Tuning a nanobody against a GIY-YIG domain protein from Olsenella

A tryptophan, set in a loop among glycines and a proline, is the landmark of this binding site on the GIY-YIG catalytic domain protein from Olsenella. The site also takes in several strand residues and helical stretches rich in glutamate. The binder is a nanobody of 120 residues. Nothing here is measured in a lab: the structures are predicted, and each outcome is computed from the modeled interface.

Target sequence: MPEAEPSAGQKGRPVSGESAPKPRTYYVYVLECEDGSLYSGITTDVVRRLREHLSQRPPGARYTQRHRPVGLRGLWACEGRSPACRLEWRLHHASRPQKLELLAAPELAGGEWGPVGKEERLVLWEEAVVPTGA

Starting nanobody: QVQLQESGGGLVQPGGSLRLSCAASGFTFSSRTMYWVRQAPEKGLEWVSTISLGSGDKYYKDSVKGRFTVSRDNAKNTLYLQMNSLKPEDAAQYYCATLLRISGRGDLYRGQGTQVTVSS

This is the structural model for those sequences.
């Protein structure tokens, strides 16, 4: 078992007696598609997930296979899967006007979610459109 | 290799001010969005502020807007948080953080933090 999960129990990275362990960073993203529709999801690796969607093949989502993504309209970072799932749920159940309001003022998501600004979203998007292995 | 080192915390009275600094090394600081996050006892990690790589976009948690100012000096690889009008609820361990792509994943990396204590 070369990459044996760290036998992890007691030795999970960063445990201290006073603070919770640092959970894995999750991202909540919103794609704009060519027809103007919005697709939301979560991931631990933004560029990889964008490339999957842009390929328009599995493992990308069926929706984006039929609706070409054209931009990364929103992005938040958070610690742990649970906050990511909560914001994704809010986006999934929001009306389009509510989604657009949140995208225009991403700090409205709340203190669990750190917005990623337009400049870095563009950098991530541009990295994703470059062929793998570049 | 990648290091983030926070400093400038301390004890202040309510209404006081502190300036936090974060020295960064081991990555291209100017090409990364930077964050301030904090953690108080018995609370989860809270996002406080975001500053884009061009210093054009700044975001603040609602409760600190108008009191805290984030800034960066890309020539010195340093991130700052000016905290004015401090309140007891601002007491926490403060961390600077960034998105890193060390192994093709964009994990949020943070330093060891600096303690801010606000005594009444």
């Amino acid at each position: 078992m070369p990459e044996a999960e760290p036998s992890a129990g007691q030795k999970g990275r960063p445990v201290s007696g006073e603070s919770a362990p640092k959970p894995r960073t999750y991202y909540v993203y919103v794609l704009e598609c060519e027809d103007g529709s919005l697709y939301s999801g979560i991931t631990t690796d933004v560029v990889r997930r964008l490339r999957e969607h842009l390929s328009q093949r599995p493992p990308g989502a069926r929706y984006t296979q039929r609706h070409r993504p054209v931009g990364l309209r929103g992005l938040w970072a958070c610690e742990g899967r649970s906050p990511a799932c909560r914001l994704e749920w809010r986006l999934h159940h929001a009306s389009r006007p509510q989604k657009l309001e949140l995208l225009a003022a991403p700090e409205l998501a709340g203190g669990e979610w750190g917005p990623v600004g337009k400049e870095e979203r563009l950098v991530l998007w541009e990295e994703a459109v470059v062929p793998t292995g570049a | 290799q990648v290091q983030l080192q926070e400093s400038g915390g301390g004890l202040v009275q309510p209404g006081g001010s502190l300036r936090l600094s974060c020295a960064a090394s081991g990555f291209t600081f100017s090409s990364r969005t930077m964050y301030w996050v904090r953690q108080a006892p018995e609370k989860g990690l809270e996002w406080v502020s975001t500053i884009s790589l061009g210093s054009g976009d700044k975001y603040y948690k609602d409760s600190v807007k108008g009191r805290f100012t984030v800034s960066r000096d890309n020539a010195k690889n340093t991130l700052y948080l000016q905290m004015n009008s401090l309140k007891p609820e601002d007491a926490a361990q403060y961390y600077c953080a960034t998105l890193l792509r060390i192994s093709g994943r964009g994990d949020l990396y943070r330093g060891q933090g600096t303690q801010v204590t606000v005594s009444s």

Numbering runs sequentially along each chain, with no antibody scheme. At the start, the nanobody's framework residue W47 lies against target W113 and its loop. Of the nanobody's three variable loops, CDR1 reaches target G114 and E120, CDR2 follows the target from P115 to E120, and CDR3 meets target R24, T25, Y27 and D45. Every change is in the nanobody, and each variant is compared with the parent sequence, meaning the best design up to that point.

The modeled complex suggests that T50I, in CDR2, loosens binding to the target. The threonine makes a hydrogen bond to the backbone of target P115, whereas the isoleucine variant cannot be placed reliably. Isoleucine has no hydroxyl and takes up more room, so either the missing bond or crowding could be responsible. T50 stays.

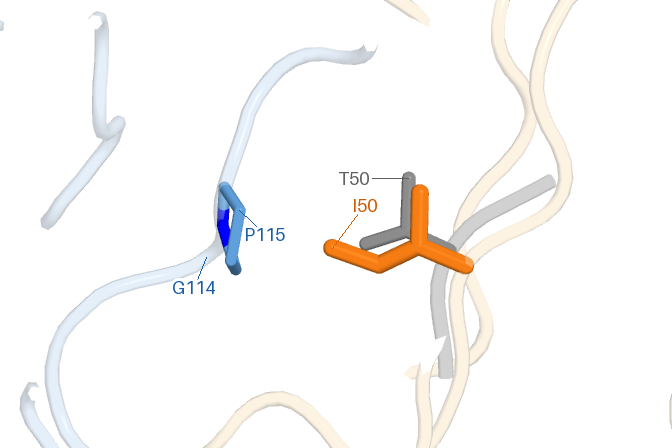
T50I beside target G114 and P115, with the old side chain in gray, the new one in orange and the target's residues in blue. The close-ups each come from a single predicted structure, whose polar contacts are dashed; the text counts only contacts that most of the models share.

Once D107S is introduced in CDR3, the nanobody is predicted to become a weaker binder. The aspartate only grazes target R24, T25 and Y27, yet with serine the complex has no dependable arrangement. Such light contacts do not explain the loss, although the negative charge may be useful near the positive target R24. The change is dropped.

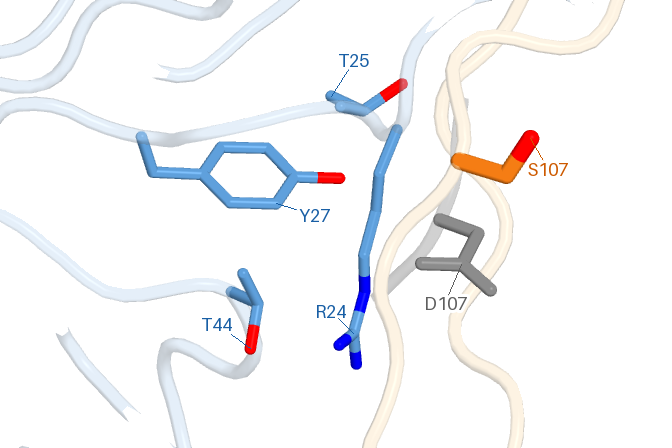
D107S with target R24, T25, Y27 and T44.

If the same position instead receives D107P, the nanobody is expected to bind less strongly. The aspartate's faint contact with target R24, T25 and Y27 again gives way to an uncertain placement. Proline removes the charge and restricts the backbone, but since serine also ranks below aspartate, stiffness need not be the cause. D107 stays.

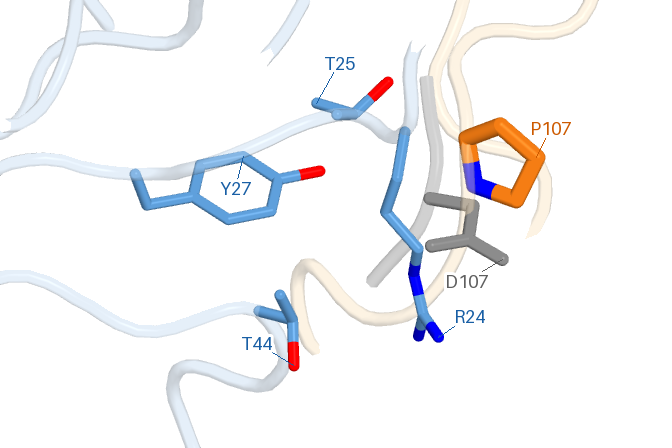
D107P with target R24, T25, Y27 and T44.

R105S, also in CDR3, leaves the predicted hold on the target about as it was. The arginine rests against target R24 and D45, at the price of bringing its positive charge close to that of R24. Serine only brushes target R24 and T44, while nanobody L99 gains contact with target E120 and the backbone of nanobody L108 bonds to target K22. Lost packing may be offset by these gains and by less repulsion. The parent sequence keeps R105.

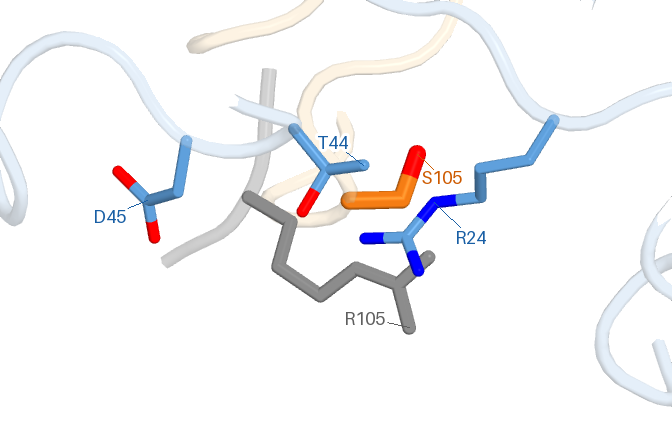
R105S with target R24, T44 and D45.

If D57E is made in CDR2, predicted binding to the target is better. The aspartate hydrogen bonds to the backbone of target K118. Glutamate keeps that bond and also lies against target G117 and K118, although nanobody R105 loses its packing with target D45. The extra methylene group probably lets the side chain settle along the loop with its charge intact. D57E enters the parent sequence.

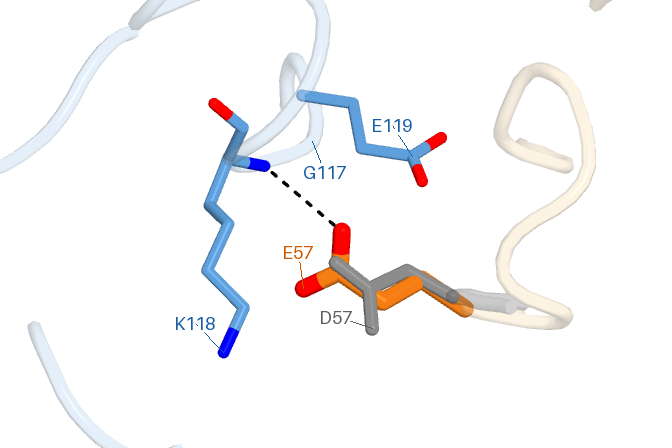
D57E with target G117, K118 and E119.

The computed effect of E57I is to destabilize the complex. Isoleucine gives up the glutamate's packing and hydrogen bond at target G117 and K118, and merely skims target E119. The backbone of nanobody G54 also loses its bond to E119. Elsewhere, nanobody Y59 gains contact with target E107, and nanobody R105 nears the similarly charged target K11. A branched hydrocarbon seems ill suited to a spot where the target offers polar backbone, and E57 is retained.

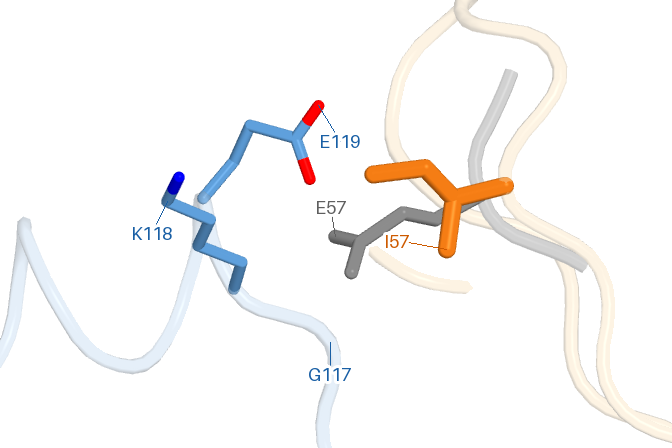
E57I with target G117, K118 and E119.

Modeling suggests that D107Q, back in CDR3, greatly loosens binding. In this parent sequence the aspartate has only a glancing contact with target R24, and the glutamine variant yields no trustworthy structure of the complex. Serine, proline and glutamine differ widely in shape but all lack the negative charge. That points to a role for the carboxylate, perhaps in attracting the target or organizing CDR3, though the contacts cannot settle it. D107 stays.

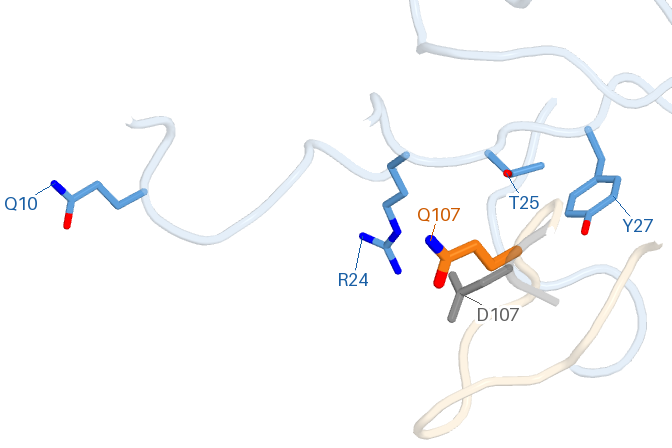
D107Q with target Q10, R24, T25 and Y27.

Once G104Y is introduced in CDR3, the nanobody becomes a weaker binder in the prediction. The glycine lightly touches target T44 and D45. Tyrosine reaches target L124 and forms a backbone-to-backbone hydrogen bond with target V46, and nanobody R105 regains target D45. Over in CDR2, however, G54 loses its bond to target E119. Accommodating the ring may disturb the fit elsewhere, which is why new contacts must be weighed across the whole interface. The change is dropped.

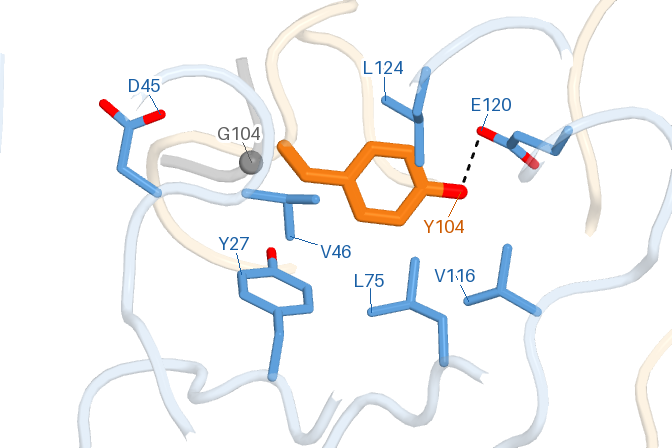
G104Y among target residues including Y27, D45, V46 and L124.

If CDR2 is changed by E57N, the nanobody is expected to bind far less strongly. The glutamate's hold on target G117 and K118 is replaced by a complex too uncertain to read. Asparagine resembles the original aspartate in size but is neutral. Both acids therefore seem to suit this position, perhaps because target K118 is positive, with glutamate adding reach. The contacts do not show why asparagine costs more than isoleucine. E57 stays.

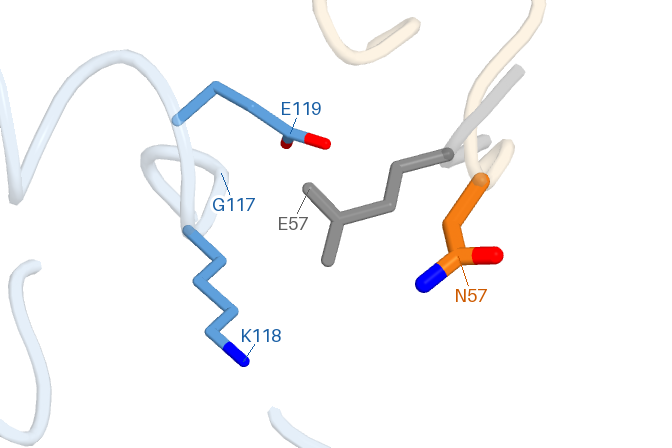
E57N with target G117, K118 and E119.

S103Y, in CDR3, leaves the modeled grip on the target essentially unchanged. The serine sits at the fringe of target D45 and V47, and the tyrosine finds no lasting partner. There seems to be little to lose here, and a larger side chain adds nothing if it does not engage. The parent sequence keeps S103.

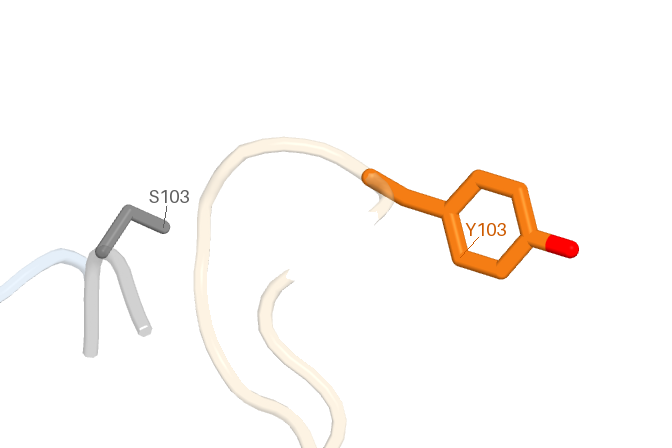
S103Y, with the old nanobody laid onto the new pose and no target residue near enough to draw.

If Y59G is made in CDR2, binding is predicted to be much poorer. The tyrosine lies against target P106 and P115, and with glycine the nanobody finds no convincing placement. Aromatic rings fit well against proline rings, so removing the side chain probably takes away an anchor, and glycine may loosen the local backbone too. Y59 is retained.

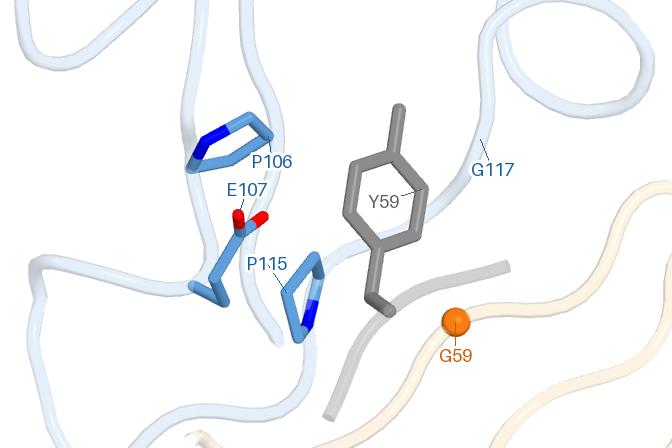
Y59G with target P106, E107, P115 and G117.

The modeled complex suggests that G106L, in CDR3, tightens binding. The glycine makes a backbone hydrogen bond to target Y27, which leucine preserves while adding a hydrophobic contact with L124 on a target helix. The nanobody shifts, so that its T50 no longer bonds to target P115 and its R110 approaches the like charge of target K22. The new packing apparently outweighs both costs, and the T50 bond looks dispensable in this arrangement. G106L joins D57E in the parent sequence.

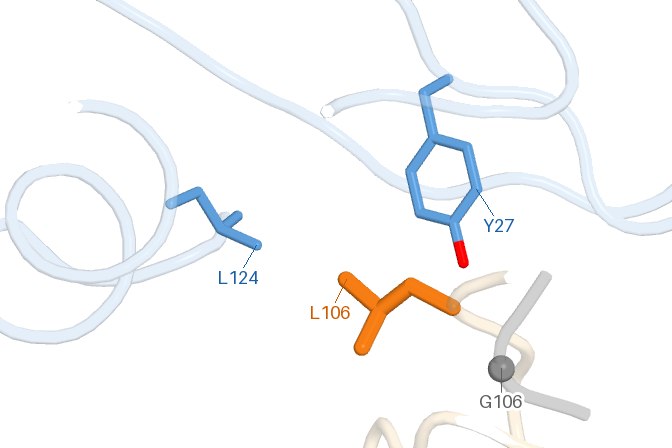
G106L with target Y27 and L124.

Once R105D is introduced next door, the nanobody is predicted to be a weaker binder. In this parent sequence the arginine lies against target R24 and D45. Aspartate keeps contact with R24 and turns the repulsion into a salt bridge, but puts its own negative charge near D45. Nanobody D107 also gains a hydrogen bond to target T25, and nanobody R110 moves clear of target K22. Since neutral serine is tolerated in an earlier parent sequence, the likely problem is the added acid beside target D45. R105 stays.

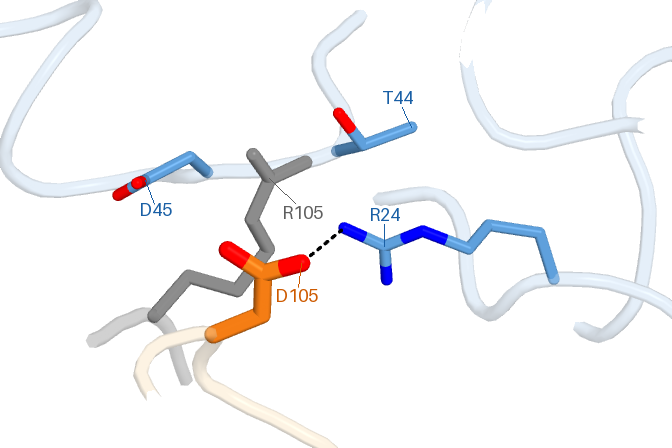
R105D with target R24, T44 and D45.

If CDR3 is changed by L108H, the nanobody is expected to bind much less strongly. The leucine makes only slight contact with target T25 and Y27, and the histidine variant cannot be positioned with confidence. These contacts do not account for so large a drop. Leucine may support the shape of the loop in a way that a polar ring cannot. The change is dropped.

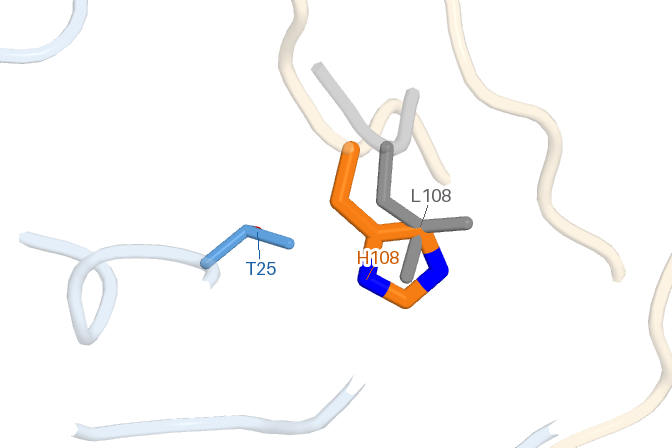
L108H with target T25.

L99Y, near the start of CDR3, leaves the predicted hold on the target far looser. The leucine nestles against target Y27 and V116, while the tyrosine variant has no well-defined bound position. This hydrophobic patch plausibly has room for leucine but not for a longer, rigid ring tipped with a hydroxyl. L99 stays.

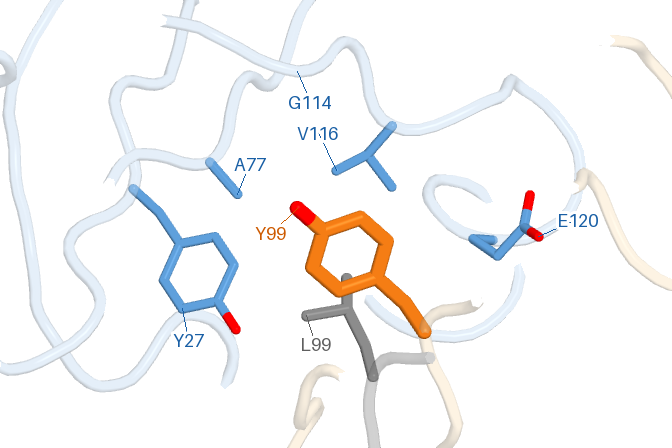
L99Y with target Y27, A77, G114, V116 and E120.

If L53G is made in CDR2, binding is predicted to be much better. The leucine presses against target E119, which glycine scarcely reaches. The nanobody shifts and gains packing elsewhere: its W47 with target E112, its L99 with target A77, and its L106 with target Y27. Its R110 also moves away from target K22. A bulky hydrophobic group is a poor partner for glutamate, and removing it may let the rest of the interface seat more closely. L53G is carried forward.

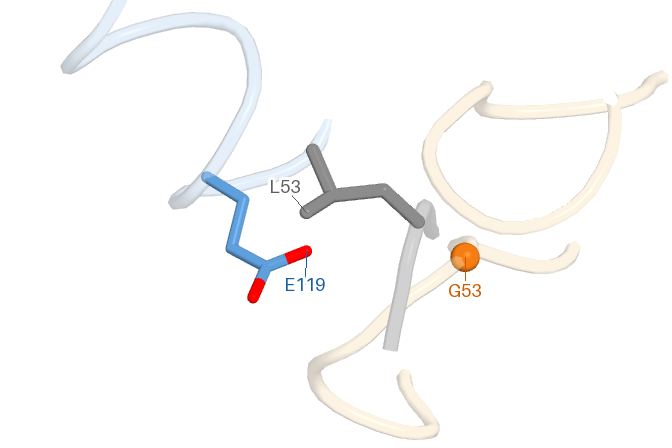
L53G with target E119.

The best design of the series is L53G+D57E+G106L, which has a confidently modeled interface and is predicted to bind far better than the starting nanobody.

Final sequence: QVQLQESGGGLVQPGGSLRLSCAASGFTFSSRTMYWVRQAPEKGLEWVSTISGGSGEKYYKDSVKGRFTVSRDNAKNTLYLQMNSLKPEDAAQYYCATLLRISGRLDLYRGQGTQVTVSS

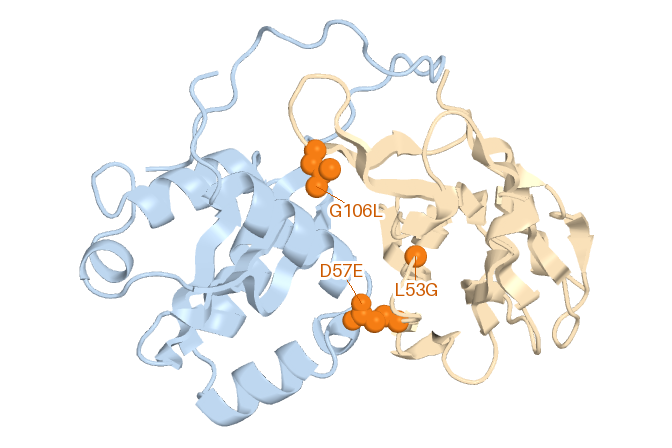
The whole final complex, with the target in pale blue, the nanobody in pale orange and the changes L53G+D57E+G106L as orange spheres.

Against this target, the predictions favor aromatic side chains along the loop around target W113. Nanobody Y35, W47 and Y59 cover that region, although only Y59 is tested here. In CDR2 they favor threonine over isoleucine at 50, glycine over leucine at 53, and a glutamate at 57 that lies along target G117 and K118. In CDR3 they favor leucines at 99 and 106, which share target Y27 and reach target A77 and L124 respectively. The final model also has salt bridges from nanobody R32, K65 and R101 to target E120, E107 and E127, in that order, which no variant probes.

The predictions disfavor isoleucine or asparagine at nanobody position 57, removal of the ring at 59, tyrosine at 99 or 104, and aspartate at 105, where the target presents both charges. Serine at 105 and tyrosine at 103 make little difference. Finally, they favor keeping nanobody D107 and L108, whose light contacts with the target understate the predicted cost of replacing them.